# An antibody Fv modelled against a Micromonospora SH3 domain-containing protein

The starting design was an antibody Fv, made of heavy and light variable domains, placed against an SH3 domain-containing protein from Micromonospora. All structures and outcomes described here are model predictions, and none was checked by experiment.

Target sequence, possibly one domain of the protein: MLSLTAAPAHASWHAANVGGSGVNVRDCYHPTNPPWPGTSCRLQATLAPGTAVHVVCQYVGELVNGDTIWDYIVYPGGEGYAADYYLDTHTTWYRMPWVDECDY

Starting design: VH: EVQLEESGPELVRPGTSVKISCKASGYIDPFNWIGWVKQRPGHGFEWIGDINLFFGFTTNNEKFRGKAILTADTSSSTAYMQLSSLTSEDSAVYFCARRDRGTTEYAYWGQGTSVTVSS VL: DIVLTQAAFSNPVTLGASASISCRSSKSLVDSNGSPYFYWYLQKPGQSPQLLIYQVSNRASGAPDRFSGSGSGTDFTLRISRVEAEDVGVYYCAQNYNGKYTFGGGTKLEIK

The predicted pose of the binder on its target:
Amino acid sequence: MLSLTAAPAHASWHAANVGGSGVNVRDCYHPTNPPWPGTSCRLQATLAPGTAVHVVCQYVGELVNGDTIWDYIVYPGGEGYAADYYLDTHTTWYRMPWVDECDY
Amino acid sequence: EVQLEESGPELVRPGTSVKISCKASGYIDPFNWIGWVKQRPGHGFEWIGDINLFFGFTTNNEKFRGKAILTADTSSSTAYMQLSSLTSEDSAVYFCARRDRGTTEYAYWGQGTSVTVSS
Amino acid sequence: DIVLTQAAFSNPVTLGASASISCRSSKSLVDSNGSPYFYWYLQKPGQSPQLLIYQVSNRASGAPDRFSGSGSGTDFTLRISRVEAEDVGVYYCAQNYNGKYTFGGGTKLEIK
């Protein structure tokens, strides 16, 4: 018997894994400048390669290795922005259509 | 507009378990984290942990390892905390609190659940 | 763990006067890219805590503008201009450096 999960078909999120380099998780919701994600945002955590995360929204931010997309991730232990380049989302220059744009 | 309603007071015996609840009003989204905080006279506030209502992920204070277990029922928008092996040290008021979206501060608080462990 | 230390009582204040409440951290709460995760809460008699200040100096939604926060490193202050009767209660500082919340012991504000 298959357990049906409706979340991927209707959800504003995407399951992903941290790639082989790991990824820094950043807090960019501070009332600080810039108003978009980047490497100047506060470092909250560093996640090891293979860590499972949920991408709950995406935003265009600082260019990192040819990828301007930043993922807001939720994972066991926290949440924050991560440069999409370091996740296995398989997209590099546009938001995934089933994932919401983050709002500020 | 966000409201948290906790379950009612509990009078329980030592060595038993109790499970208290915190129901969130409003829409459940992936940003809904509910924290749990213990308050005793003379001991101030102690943070127990929090749980993401949407995904069920937890962050736990090691001090409460083996004492408190956090769970959630997304369909009912309810977080739970189970306290086990109760002693008089567990007698306290337990608050649930919700983080604002994308933040770490607890902006919304339940009314508190009094747990009394009487021998 | 980071210990936050507060005096248990403020000096009683006259209505309309200013009050200050201090909180000292056992560890410097320096952050490279923004204000520390440092908060002030008020618990009025018989009520749940309410958030007043987040990230040292930002007023929470619904907090009166007479409340302000300041500080850095190990020393933080909540200032209340024009104290009103409704400000009576216990004020707690709190922090979330490295993801572990801790709270100060609380400072009771009394009106003389």

Numbering is sequential along each chain. Binder residues are marked heavy or light, and all others belong to the target.

The heavy chain covered a largely nonpolar patch formed by target W13, H54, V56, Y72 and V74, mainly using aromatic residues of CDR-H1 and CDR-H2. Heavy W33 hydrogen-bonded to target E79, and heavy R101 in CDR-H3 paired with target D103. The light chain met a more polar surface around target D27, H30, R42 and Q44. Each variant was built on and compared with the best design so far, called the reference.

## The heavy chain over the nonpolar patch

The first variant, heavy W33->Y/R101->E, changed the tryptophan that lay against target V74 and G78 and bonded to E79, along with the arginine paired with D103. It scored far below the starting design, and no reliable pose was obtained. A glutamate may be repelled by target D103, and tyrosine may not reproduce the indole's hydrogen bond, but the two effects could not be separated.

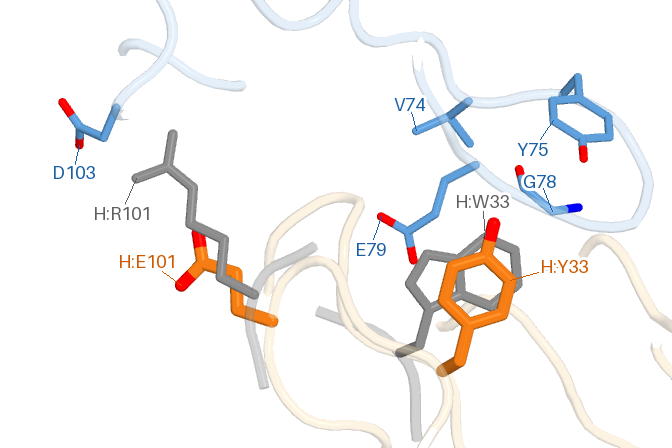
Heavy W33->Y/R101->E, with old side chains in gray, new ones in orange, and target V74, G78, E79 and D103 in blue. Only one of the repeated predictions is pictured each time, with dashes for its possible hydrogen bonds; some don't hold up in repeat predictions, and the text doesn't count them.

Heavy F55->Y added a hydroxyl to a CDR-H2 ring nestled among target W13, H54, V56 and V74. The mutation was predicted to weaken binding. The complex could not be placed with confidence, so the cost of burying a polar group is only a possible explanation.

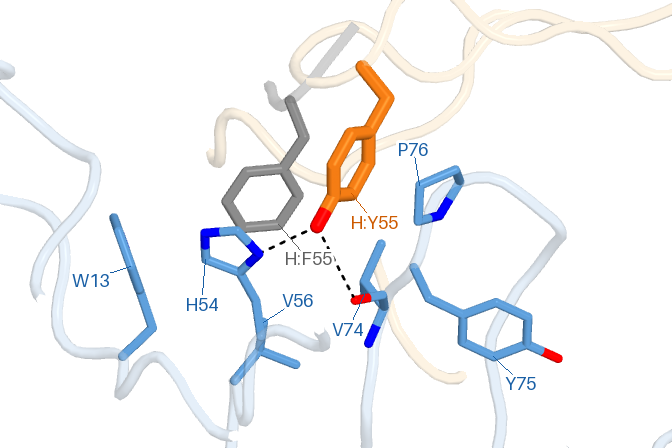
Heavy F55->Y beside target W13, H54, V56 and V74.

Also in CDR-H2, heavy N52->F/F57->Y replaced an asparagine that grazed target V74 and a phenylalanine resting on H54, V74, Y75 and P76. This variant scored far above the starting design and became the reference. Heavy F52 packed against target V56 and V74, while heavy Y57 kept the old ring's contacts and added a hydrogen bond to target H54. The pose shifted, bringing heavy F31 onto target W13 and letting heavy W33 bond to target Y72. Better burial of the two valines probably contributed.

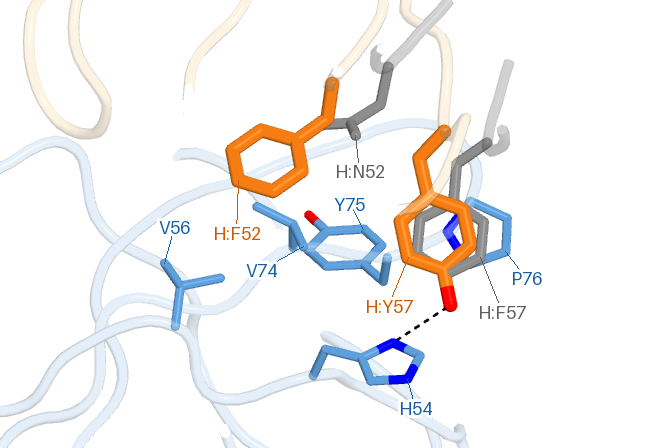
Heavy N52->F/F57->Y with target H54, V56, V74, Y75 and P76.

Heavy F52->N took the ring off target V56 and V74 while retaining heavy Y57. The reversion was expected to reduce affinity sharply. Asparagine again made only marginal contact with V74, and the pose moved, undoing the new contacts of heavy F31 and W33. This isolated heavy F52 as a major contributor, probably because a small polar amide cannot cover the valines as a phenyl ring does.

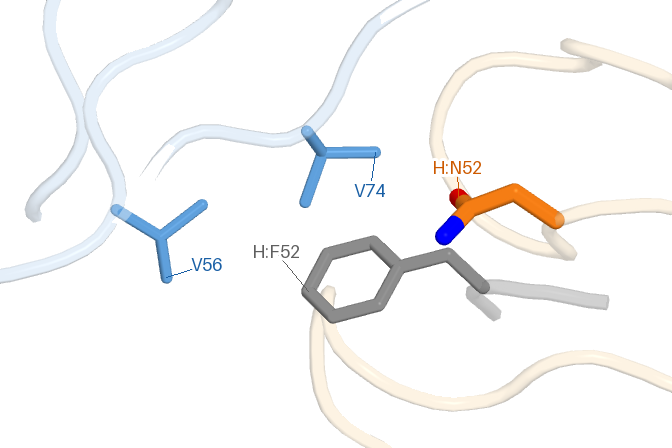
Heavy F52->N next to target V56 and V74.

Heavy F55->T put a small polar residue in place of the ring touching target W13, H54 and V74. It scored below the reference. In an altered pose, threonine still reached W13 and hydrogen-bonded to H54, but it lost V74, and heavy W33 lost its bond to target Y72. Together with the tyrosine result, this suggested that the site prefers a wholly nonpolar ring.

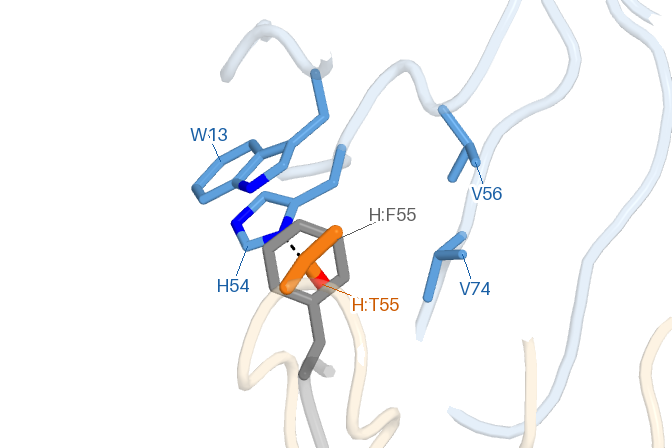
Heavy F55->T among target W13, H54, V56 and V74.

## CDR-L3 and the polar surface

Light N98->D/G99->W altered an asparagine that brushed target R42 and a glycine with no persistent target contact. The pair was predicted to strengthen binding and was carried forward. Light W99 hydrogen-bonded to target D27 and lay against R42 and Q44, whereas light D98 made no lasting contact in this model. An indole can cover long polar side chains while donating a hydrogen bond, and aspartate may complement the charge of R42. Neither mutation was tested alone.

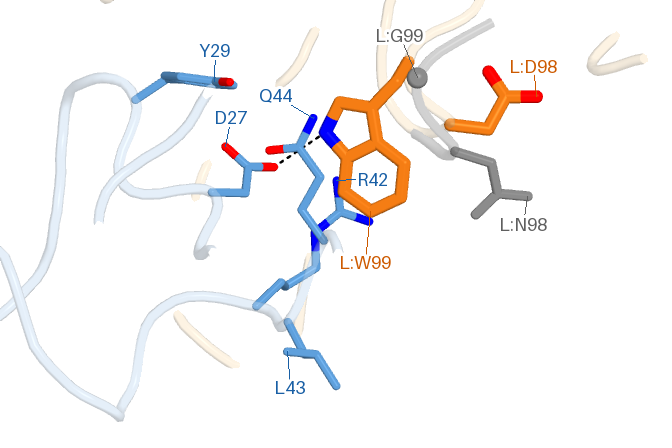
Light N98->D/G99->W with target D27, Y29, R42 and Q44.

## CDR-H2, CDR-H3 and their neighbours

Heavy T59->P/G102->N changed a CDR-H2 threonine lying on target G77 and a CDR-H3 glycine whose backbone bonded to target Y72. The variant fell far below the reference. Proline kept the G77 contact, and asparagine exchanged the Y72 bond for bonds to the backbone of target H30 and D103. Heavy F55 lost target V74, and heavy R101 lost the salt bridge it had by then formed with target D100. Either mutation could have strained its loop, since both restrict backbone geometry.

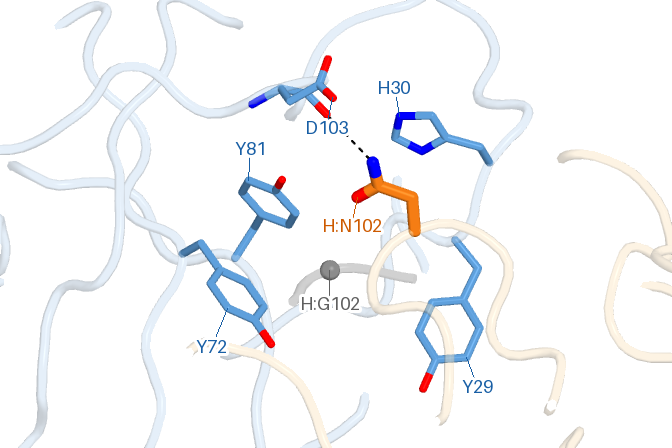
Heavy G102->N near target Y29, H30, Y72 and D103.

Heavy Y57->F/R99->K removed the hydroxyl bonded to target H54 and exchanged the CDR-H3 arginine paired with target E79. Predicted binding was much weaker. Phenylalanine retained the ring contacts without the hydrogen bond, and lysine still formed the salt bridge. Elsewhere, heavy F55 lost target V74, and light D31 lost its salt bridge to target R42. These modest changes did not fully explain the size of the drop.

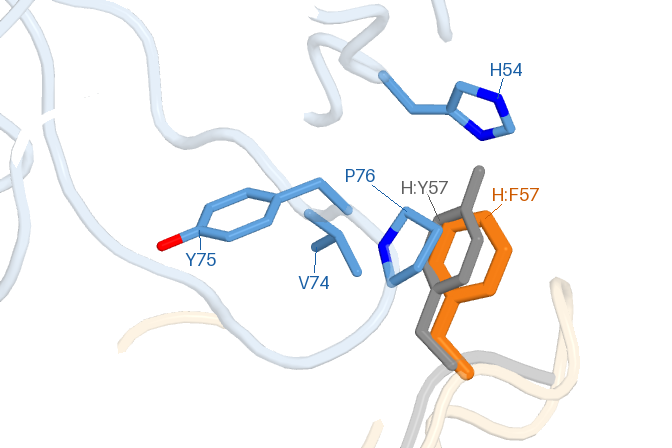
Heavy Y57->F against target H54, V74, Y75 and P76.

Heavy Y57->F/light W99->D combined the same hydroxyl removal with replacement of the indole that contacted target D27, R42 and Q44. This was expected to reduce affinity. The H54 bond disappeared, light D99 touched only target Q44, and the salt bridge from light D31 was again absent. Aspartate offers little packing surface and may be unwelcome near the acidic D27, although its share of the loss was unresolved.

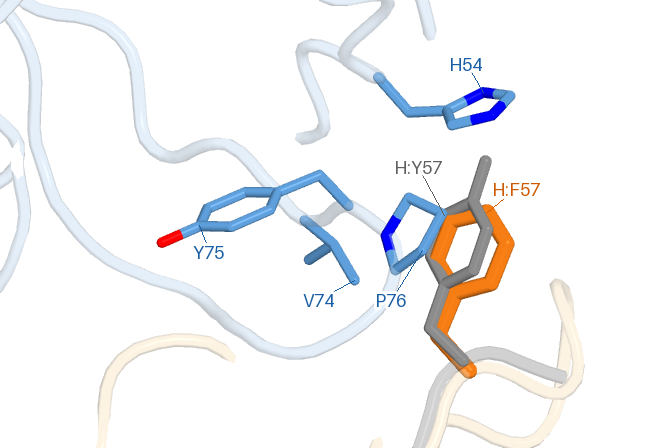
The heavy Y57->F site, with target H54 and V74 to P76.

Heavy R101->P replaced an arginine that ran along target V56, C57 and Y72 and paired with D100. The mutation scored below the reference. Proline preserved contact with V56 and Y72 but gave up C57 and the salt bridge, suggesting that arginine's reach and charge were both useful at this acidic border.

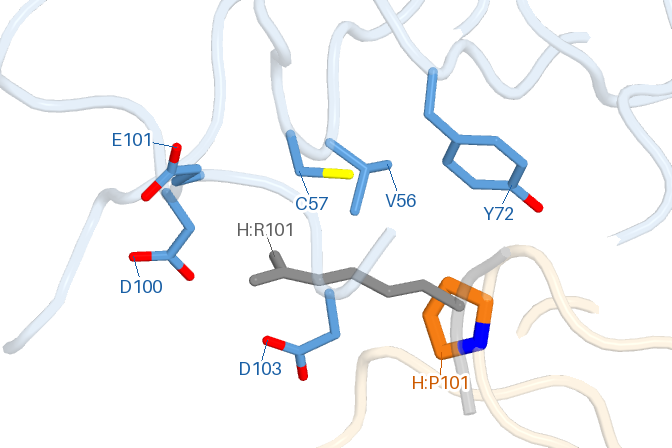
Heavy R101->P with target V56, C57, Y72 and D100.

Heavy F52->M substituted a flexible nonpolar chain for the ring spanning target V56 and V74. A large loss of affinity was predicted. Methionine reached only V74, the pose shifted, and light D31 lost its salt bridge to target R42. Hydrophobicity alone therefore seemed insufficient, and the breadth and rigidity of the ring probably mattered.

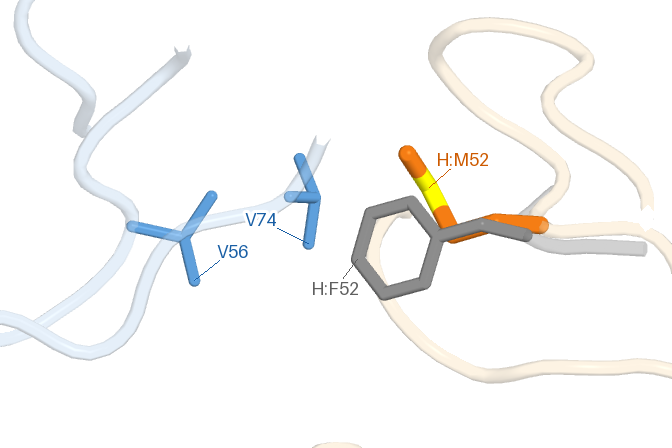
Heavy F52->M beside target V56 and V74.

In heavy Y57->F/light W99->T, the mutated residues were again the tyrosine bonded to target H54 and the tryptophan over target D27, R42 and Q44. The variant scored below the reference. Both hydrogen bonds were lost, and threonine only skimmed Q44. Like aspartate, it was probably too short to stand in for the indole, though the accompanying heavy-chain mutation prevented a clean attribution.

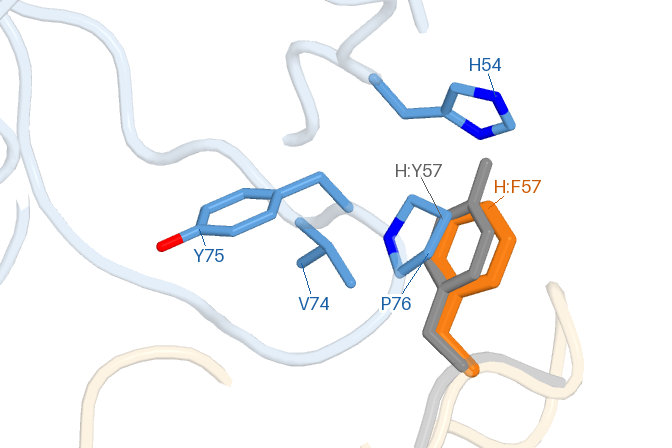
Target H54, V74, Y75 and P76 around heavy Y57->F.

Heavy F52->L/R101->Y exchanged the ring on target V56 and V74 and the arginine contacting V56, C57, Y72 and D100. The combination was predicted to weaken binding. Leucine held only V74, as methionine had, and tyrosine held V56 and Y72, as proline had. The pose changed, costing heavy W33 its bond to target Y72 but bringing heavy F31 onto target V74. Such new contacts may have partly offset the losses.

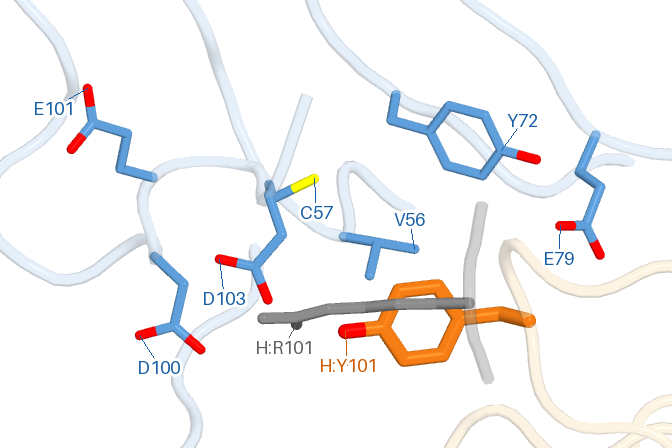
Heavy R101->Y with target V56, C57, Y72, E79 and D100.

## The surface around target Y29 and H30

Heavy Y27->P/light Q55->R changed a CDR-H1 tyrosine in glancing contact with target A7 and a CDR-L2 glutamine that bonded to the backbone of target H30 and rested on H30 and P31. It scored far below the reference. Proline made no stable contact, arginine only grazed target Y29, and light D31 lost its salt bridge. Arginine may have fitted poorly where the shorter amide sat, or proline may have distorted CDR-H1.

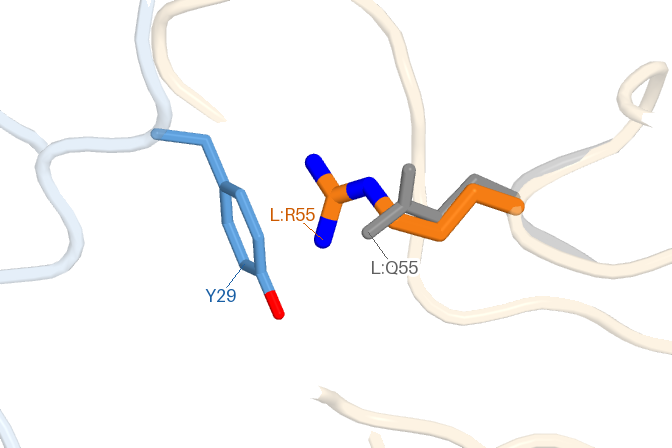
Light Q55->R near target Y29, with the previous binder superimposed on the new pose.

Heavy T104->Y enlarged a CDR-H3 residue that touched target Y29. The mutation was expected to enhance affinity, and the variant became the reference. Tyrosine contacted both target D27 and Y29, while heavy T103 and E105 also closed onto Y29, the latter with a hydrogen bond. Fuller enclosure of this target ring apparently outweighed the loss of the salt bridge between heavy R101 and target D100.

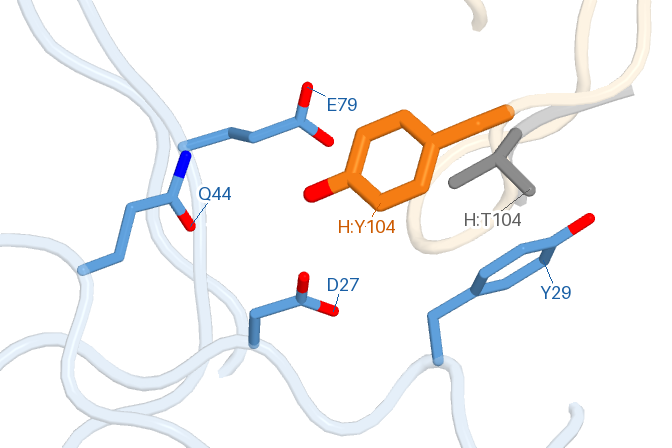
Heavy T104->Y with target D27, Y29, Q44 and E79.

## Aromatic residues across both surfaces

Heavy F54->D/light Y97->P replaced a CDR-H2 ring on target W13 and a CDR-L3 tyrosine that lay against target R42 and bonded to it through its own backbone. Binding was predicted to weaken greatly. Neither new residue held a target contact, and in the shifted pose heavy F52 left target V56 and heavy Y104 left target Y29. Removing aromatic packing on both surfaces at once probably unsettled the whole fit.

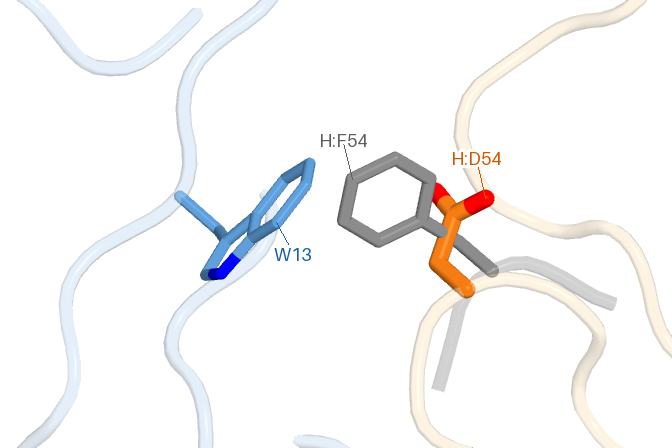
Heavy F54->D beside target W13.

Heavy W33->L/Y104->F changed the tryptophan bonded to target Y72 and E79 and the tyrosine on target D27 and Y29. This variant scored far below the reference. The pose moved, leaving leucine in faint contact with E79 and phenylalanine just reaching Y72 and E79. Leucine cannot replace the indole's hydrogen bonds, which may explain the movement, but the missing tyrosine hydroxyl could also have contributed.

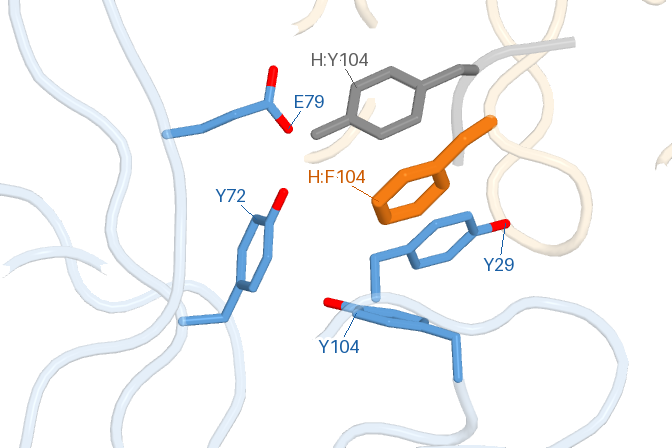
Heavy Y104->F near target Y29, Y72 and E79, with the previous binder superimposed on the new pose.

## The interface as a whole

The best design carried heavy N52->F/F57->Y/T104->Y and light N98->D/G99->W. It scored far above the starting design, and its interface was modelled with confidence.

Final design: VH: EVQLEESGPELVRPGTSVKISCKASGYIDPFNWIGWVKQRPGHGFEWIGDIFLFFGYTTNNEKFRGKAILTADTSSSTAYMQLSSLTSEDSAVYFCARRDRGTYEYAYWGQGTSVTVSS VL: DIVLTQAAFSNPVTLGASASISCRSSKSLVDSNGSPYFYWYLQKPGQSPQLLIYQVSNRASGAPDRFSGSGSGTDFTLRISRVEAEDVGVYYCAQNYDWKYTFGGGTKLEIK

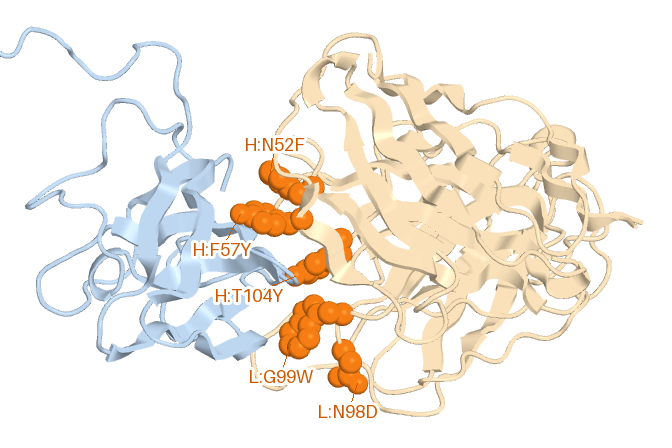
The final complex, with the target in pale blue, the binder in pale orange, and side chains that differ from the start as orange spheres.

On the nonpolar patch around target W13, V56 and V74, the predictions favored a cluster of aromatic rings. The clearest preference was for phenylalanine at heavy 52, which spanned both valines where asparagine, methionine and leucine did not. Phenylalanine also outscored tyrosine and threonine at heavy 55. At the rim, the favored residues were heavy W33 for target Y72 and E79, heavy F54 for target W13, heavy Y57 for target H54, and heavy R99 for target E79, although their support came from paired mutations. Arginine remained the preferred residue at heavy 101.

On the polar surface, the predictions favored large aromatics able to hydrogen-bond: tyrosine at heavy 104 against target D27 and Y29, and tryptophan at light 99 across target D27, R42 and Q44. Light Y97 and D98 also engaged target R42 in the final model, and light Q55 bonded to the target backbone, but their individual contributions were not isolated.

The predictions argued against shrinking these rings or placing acidic residues near the target's own acids. Every proline-containing variant also scored below its reference, though most carried a second mutation. An added hydrogen bond was not enough on its own, and the favored designs gained such bonds together with broader aromatic packing.